A tryptophan on a strand of the bacterial Immunity protein 8 marks the site for this 70-residue helical minibinder. Around it lie neighbouring strands and loops bearing aromatic and charged side chains.

Target sequence: MNKLDIKGIDFGSENLEIYTPEVSGNFCVWLNLTIGLENIDGGHLFQVGICTTSWLEHQTLAKDFYIPRHMIIVNGFDYKLIKSTIDEIISSAERPTWEQSLQVLCRFFSWEYEDYQS

Starting binder sequence: SAVREALRLSRKYNQQQDPEVSFALYVLARAVEEEGAGSEEARERFRRILREFPEHADEIREILGELILN

The predicted pose of the binder on its target:
């Protein structure tokens, strides 16, 4: 088993530990993640959406549908909960090789090389 | 610089709920930071962004075109 390590979480220039969305129960924010192998510098880039059910409702009222990709649905912005949820997903993706771990990570997060070969 | 402008556009599109182009610009910024604006990786990523996001291509080309392709 190769251990995975989250190297960074970025949302523009915001400090996520103190970030407060404009409307606490109605938001969608997209986080940039750097994930790699434990004890090896660097990693790959991923993206995940953090959104509330009220935000999704607004989208479906506007267009009659919404097709989500790689989202975590929450009740409000609680960075500690969001971070621990991301950590659980990453831990669940640990496999004997990076390539195998990557396949699991791509089920939950958008990957920087997703369409690179096309 | 190319990194600063790419990150600024990425934040703008993130706030506008255009996550795919936002992420592509973030990845471009990281490629420029690691390999340089004139690198083949940075140029290829830039051209892909213009191709994949035609609705934003004019703005992106205007701000980043000379910084990345020159």
């Amino acid at each position: 088993m190769n251990k995975l390590d989250i190297k960074g979480i970025d949302f523009g220039s915001e400090n996520l530990e103190i970030y407060t969305p404009e409307v606490s129960g109605n938001f969608c924010v997209w986080l940039n993640l750097t994930i790699g192998l434990e004890n090896i510098d660097g990693g790959h880039l991923f993206q995940v959406g953090i959104c509330t059910t009220s935000w999704l409702e607004h989208q479906t009222l506007a267009k009659d549908f919404y097709i989500p990709r790689h989202m975590i649905i929450v009740n409000g912005f609680d960075y500690k909960l969001i971070k621990s949820t991301i950590d659980e997903i990453i831990s669940s993706a640990e496999r004997p090789t990076w390539e195998q771990s990557l396949q699991v990570l791509c089920r939950f997060f958008s990957w920087e090389y997703e369409d690179y070969q096309s | 610089s190319a990194v600063r402008e790419a990150l600024r556009l990425s934040r703008k599109y993130n706030q506008q709920q255009d996550p795919e182009v936002s992420f592509a610009l973030y990845v471009l910024a990281r490629a420029v930071e690691e390999e340089g604006a004139g690198s083949e990786e940075a140029r290829e990523r830039f051209r892909r962004i213009l191709r994949e996001f035609p609705e934003h291509a004019d703005e992106i080309r205007e701000i980043l075109g000379e910084l990345i392709l020159n």

Every structure and every shift in binding here is a computer's prediction, with no laboratory observation behind it. Each design is built from and compared with the reference, the best design so far. Changes are always to the binder.

Q: What happens with arginine in place of Val27, on the second helix, and alanine in place of Glu33?

A: Predicted binding is far weaker. Arginine keeps valine's contacts with the target's Leu45 and Glu112 and adds a hydrogen bond to the Glu112 backbone, while position 33 has no lasting contact in either form. These contacts do not explain the loss.

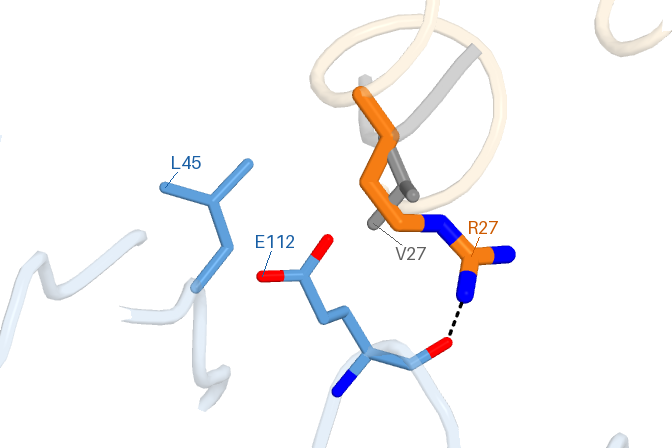
Arginine in place of Val27 beside target Leu45 and Glu112, with the old side chain gray, the new one orange and target residues blue. Dashes in these pictures mark polar contacts in a single prediction; the text goes by what most predictions agree on, which may be fewer bonds.

Q: How about arginine in place of Pro19, early in the second helix?

A: This design is predicted to bind much worse. Arginine still lies against the target's tryptophan, Trp30, but the backbone hydrogen bond to target Gln47 disappears. The binder's Gln17 also loses its packing against Cys28 and its hydrogen bond to Trp30, suggesting that rigid proline helps position the preceding loop.

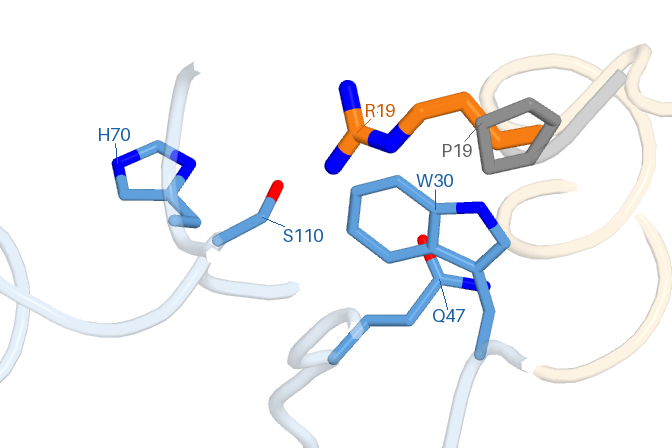
Arginine in place of Pro19, with target Trp30, Gln47, His70 and Ser110.

Q: Suppose the second helix takes tyrosine in place of Phe23 and phenylalanine in place of Tyr26?

A: The pair is expected to hurt badly, and no reliable bound arrangement emerges. In the reference, Phe23 nestles among the target's Leu45, Phe46, Gln47, Trp111 and Glu112, while Tyr26 touches Asp10, Asn32 and Leu45 and hydrogen-bonds to Asp10. One change adds a hydroxyl in close quarters and the other removes a bonded one; either could be costly.

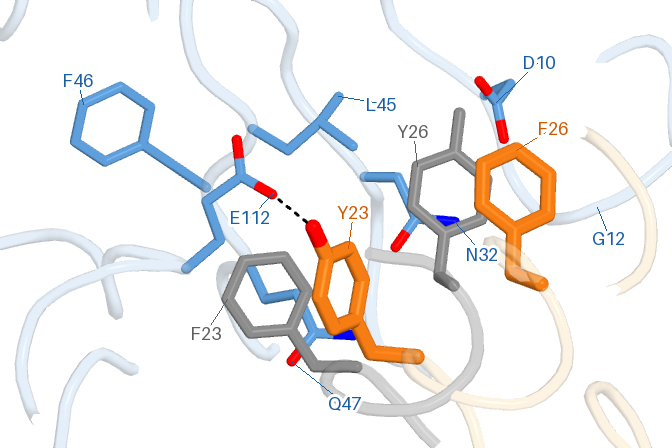
Tyrosine in place of Phe23 and phenylalanine in place of Tyr26, with target Asp10, Asn32, Leu45, Phe46, Gln47 and Glu112.

Q: What does methionine in place of Arg45 do on the third helix?

A: It is predicted to bind worse. Arginine forms a salt bridge with the target's Glu112, whereas uncharged methionine only grazes Tyr116. The binder's Arg11 gains a salt bridge to target Glu14, apparently too little to compensate.

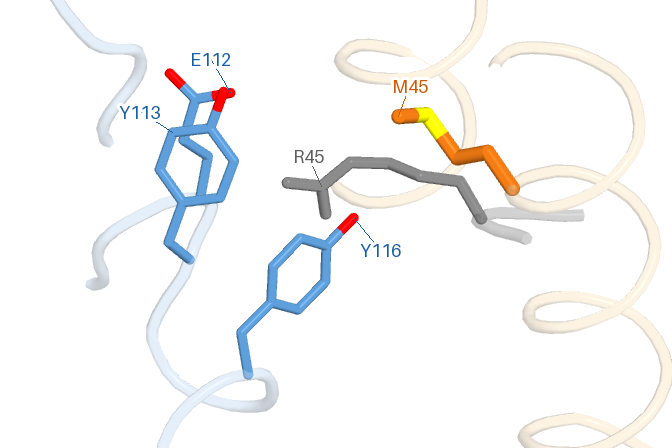
Methionine in place of Arg45, with target Glu112, Tyr113 and Tyr116.

Q: And arginine in place of Val27 by itself?

A: Predicted binding is weaker, though less so than when Glu33 changes too. Arginine again keeps valine's contacts and bonds to the backbone of target Glu112, but here the binder's Arg45 loses its salt bridge to that glutamate. A second long, positive side chain may interfere with the existing pair.

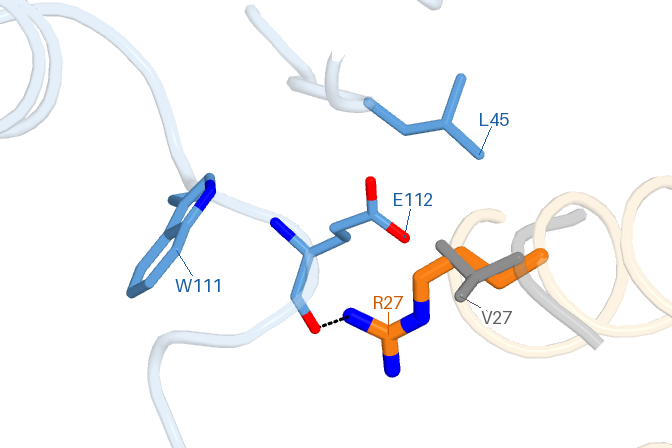
Arginine in place of Val27, with target Leu45, Trp111 and Glu112.

Q: What follows from leucine in place of Pro19 with glutamine in place of Tyr26?

A: A large loss of binding is predicted. The binder has no dependable placement, so new contacts cannot be read. It gives up both the proline ring against target Trp30 and the aromatic ring against Asp10, Asn32 and Leu45, and their shares of the loss cannot be separated.

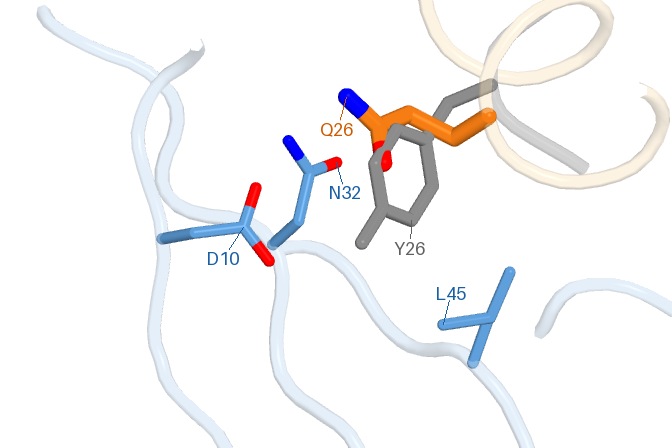
Glutamine in place of Tyr26, with target Asp10, Asn32 and Leu45.

Q: What about isoleucine in place of Val27?

A: Predicted binding is essentially unchanged, and the reference stays. Both side chains are branched and hydrophobic, and both touch the target's Leu45 and Glu112. The extra carbon finds no new partner.

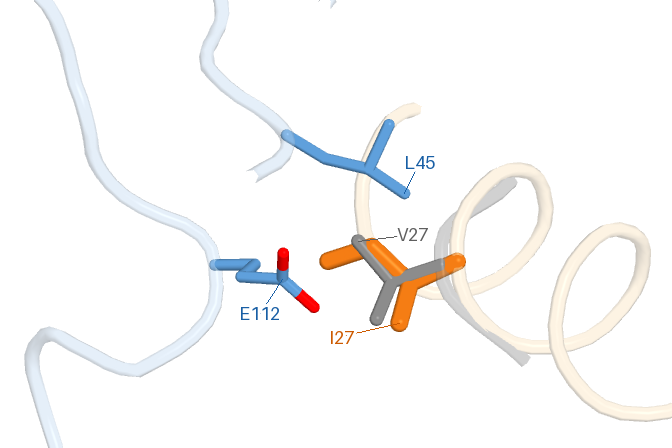
Isoleucine in place of Val27, with target Leu45 and Glu112.

Q: How does the binder fare with glycine in place of Tyr26?

A: It is predicted to bind far worse. The hydrogen bond to target Asp10 and the packing against Asp10 and Asn32 vanish, leaving a faint touch on Leu45. Tyrosine offers both a broad ring and a donor for the carboxylate; glycine has no side chain and may also loosen the helix.

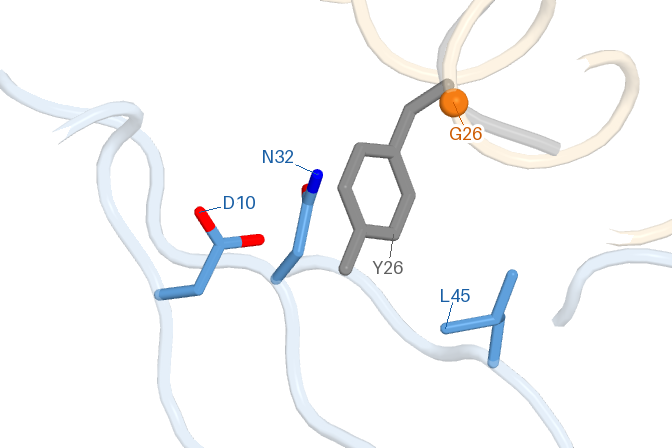
Glycine in place of Tyr26, with target Asp10, Asn32 and Leu45.

Q: Take methionine in place of Asn14, on the first helix, and glutamine in place of Arg30, on the second. What results?

A: Predicted binding is much weaker. Methionine still touches the target's Trp30 but loses asparagine's hydrogen bond to its backbone and the contact with Phe11. The binder's Gln17 also sheds contacts with Cys28, Trp30 and Trp55. Glutamine keeps arginine's contact with target Leu45, so suspicion falls on position 14, though neither change is tested alone.

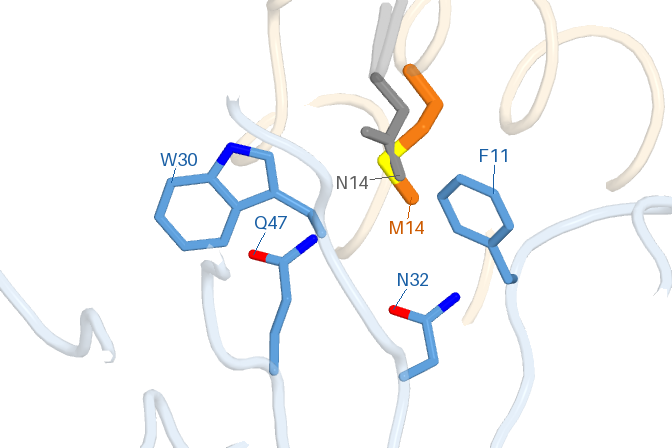
Methionine in place of Asn14, with target Phe11, Trp30, Asn32 and Gln47.

Q: What of tyrosine in place of Phe23 with leucine in place of Glu41, on the third helix?

A: These changes are expected to hurt greatly, and the modelled complex becomes uncertain. Glu41 only brushes the target's Tyr113 and Tyr116 in the reference, whereas Phe23 is closely surrounded. That makes the added hydroxyl the likelier cause.

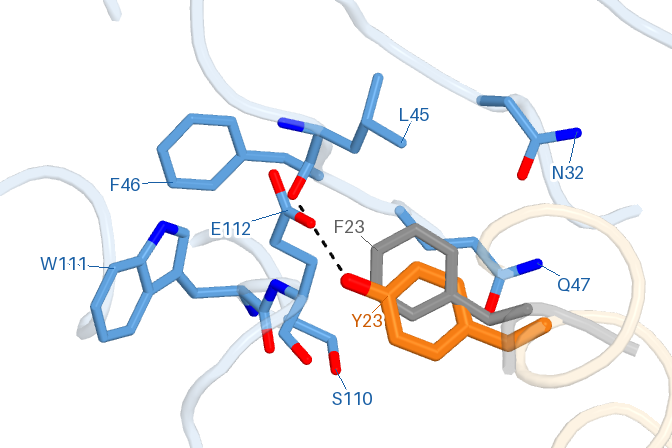
Tyrosine in place of Phe23, with target Leu45, Phe46, Gln47, Trp111 and Glu112.

Q: What comes of tryptophan in place of Asn14 and tyrosine in place of Arg45?

A: The design is predicted to bind far worse, with no trustworthy binding geometry. Bulky rings replace the small amide that bonds to the backbone of target Trp30 and the charge that pairs with Glu112. Losing either interaction could contribute.

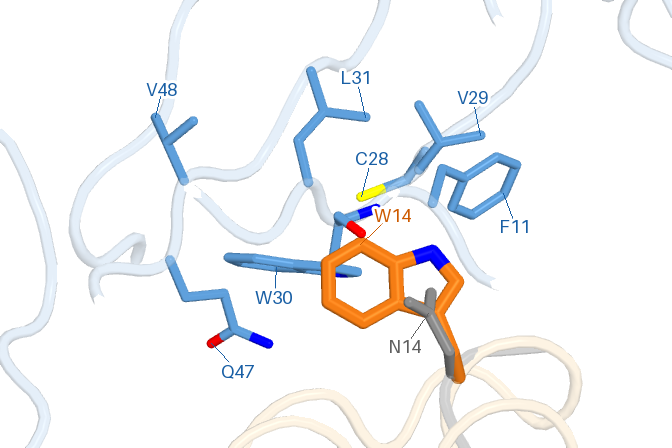
Tryptophan in place of Asn14, laid onto the reference pose, with target Phe11, Cys28, Trp30 and Gln47.

Q: And methionine in place of Gln17, in the loop, with histidine in place of Glu20, on the second helix?

A: Predicted binding is weaker. Methionine preserves the packing against target Cys28 and Trp55 but loses glutamine's hydrogen bonds to the Cys28 backbone and Trp30. Histidine gives up glutamate's salt bridge to target Arg69 and finds no stable partner. Both changes remove polar links, so both may matter.

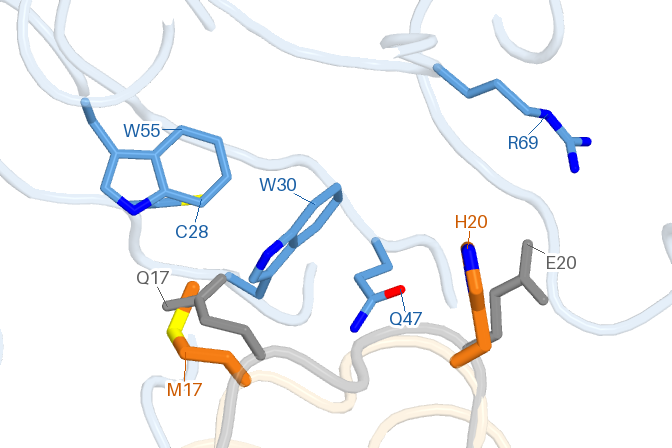
Methionine in place of Gln17 and histidine in place of Glu20, with target Cys28, Trp30, Trp55 and Arg69.

Q: What happens with alanine in place of Val27 and aspartate in place of Glu44, on the third helix?

A: This design is predicted to bind better and becomes the reference, carrying both changes forward. Alanine only grazes the target's Leu45 and Glu112, and aspartate, like glutamate before it, scarcely reaches Tyr116. These contacts do not explain the gain. Alanine favors helices and may let the surfaces settle together, but the credit belongs to the pair.

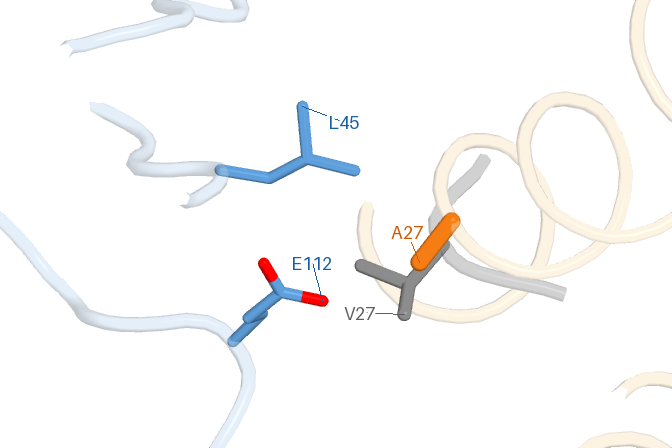
Alanine in place of Val27, with target Leu45 and Glu112.

Q: How about histidine in place of Phe23 with phenylalanine in place of Arg48, on the third helix?

A: Predicted binding is far weaker, and the binder's position is unresolved. Histidine is smaller and more polar than the ring that fits beside target Leu45, Phe46 and Trp111. The other change removes the arginine resting on target Tyr116, so neither can take sole blame.

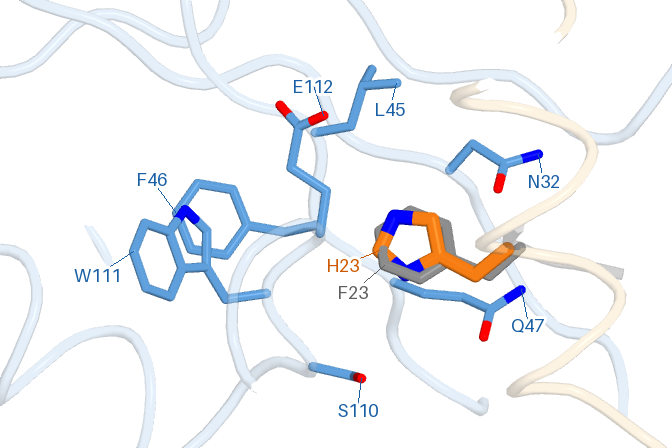
Histidine in place of Phe23, with target Leu45, Phe46, Gln47, Trp111 and Glu112.

Q: What does tyrosine in place of Arg45 do alone?

A: It is expected to hurt severely. In this reference, arginine both pairs with the target's Glu112 and hydrogen-bonds to Tyr113; tyrosine holds no lasting contact. The binder's Gln17 loses its bond to Trp30, while Arg11 again picks up target Glu14. Taken with the methionine result, this suggests that position 45 needs its positive charge.

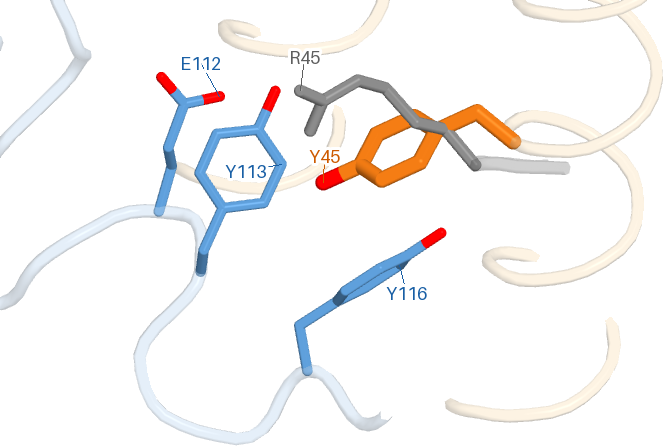
Tyrosine in place of Arg45, with target Glu112, Tyr113 and Tyr116.

Q: Suppose we put tyrosine in place of Phe23 and aspartate in place of Glu52, on the third helix?

A: The design is predicted to bind much worse, without a credible docked structure. Glu52 lies near the target's like-charged Asp115, and aspartate retains that charge. Tyrosine at 23 has now accompanied a large loss alongside three different changes, suggesting that its hydroxyl fits poorly, although it is never tested alone.

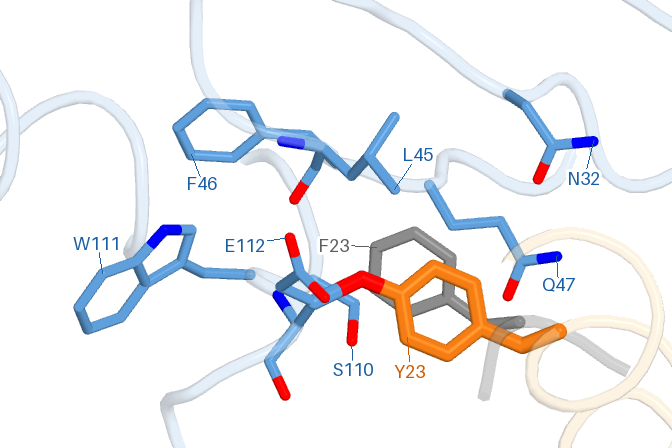
Tyrosine in place of Phe23, with target Leu45, Phe46, Gln47, Ser110, Trp111 and Glu112.

Q: What about glutamine in place of Arg11, on the first helix?

A: Predicted binding is stronger, and this becomes the reference. Arginine touches only the target's Gly12. Glutamine keeps that contact, adds packing against Phe11 and hydrogen-bonds to the Gly12 backbone. The shorter, neutral amide seems a better match for this loop's exposed backbone.

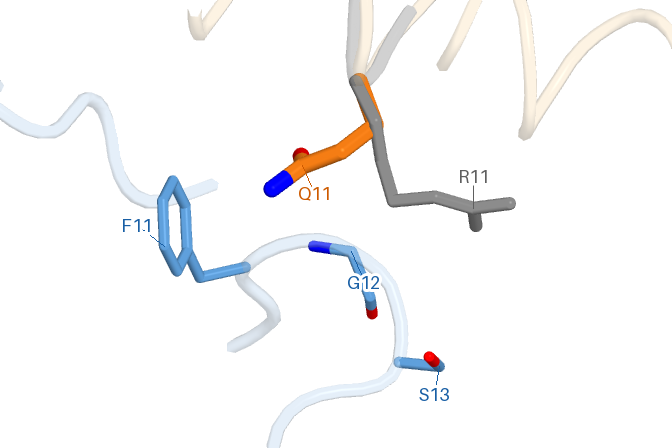
Glutamine in place of Arg11, with target Phe11, Gly12 and Ser13.

Q: What happens with arginine in place of Gln11 and glycine in place of Gln17?

A: The pair is predicted to bind far worse. Arginine surrenders the contact with target Phe11 and the bond to Gly12, while glycine loses all of glutamine's contacts with Cys28, Trp30 and Trp55. The binder's Asn14 also stops packing against Phe11 and Trp30, although Arg45 gains packing against Tyr113. The loss exceeds the earlier gain at position 11, so glycine probably adds its own cost.

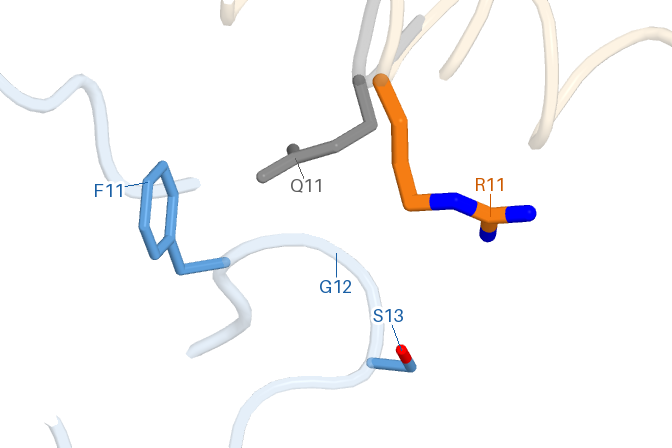
Arginine in place of Gln11, with target Phe11, Gly12 and Ser13.

The best design overall carries glutamine in place of Arg11, alanine in place of Val27 and aspartate in place of Glu44. It is predicted to bind far better than the starting binder, with a confidently modelled interface.

Final binder sequence: SAVREALRLSQKYNQQQDPEVSFALYALARAVEEEGAGSEEARDRFRRILREFPEHADEIREILGELILN

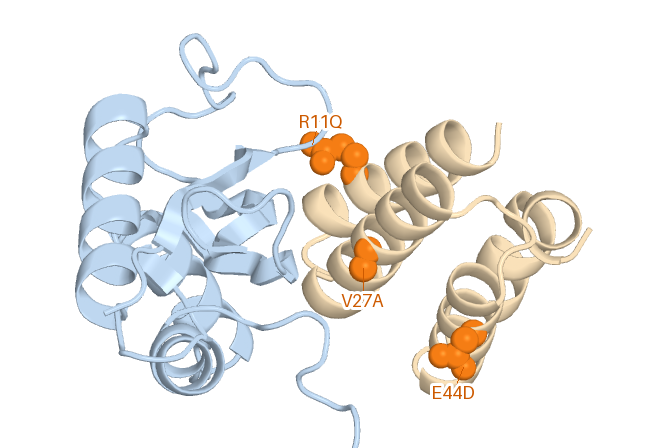
The final complex, with the target pale blue, the binder pale orange and the side chains that differ from the start as orange spheres.

For this target, the predictions favor phenylalanine at binder position 23, packed among the target's Leu45, Phe46 and Trp111, and tyrosine at 26, bonded to Asp10. Near the target's Trp30, they favor proline at 19 and amides that reach the target's backbone: Gln11 to Gly12, Asn14 to Trp30 and Gln17 to Cys28. Arginine at 45 supplies a salt bridge to target Glu112, and glutamate at 20 pairs with target Arg69, though the evidence for 20, as for 14, 17 and 23, comes only from paired changes. Position 27 suits a small or moderate nonpolar side chain, with alanine favored in company with Asp44.

The predictions argue against a more polar ring at 23, glycine at 17 or 26, arginine at 19 or 27, and trading the hydrogen-bonding amides or the charge at 45 for hydrophobic bulk.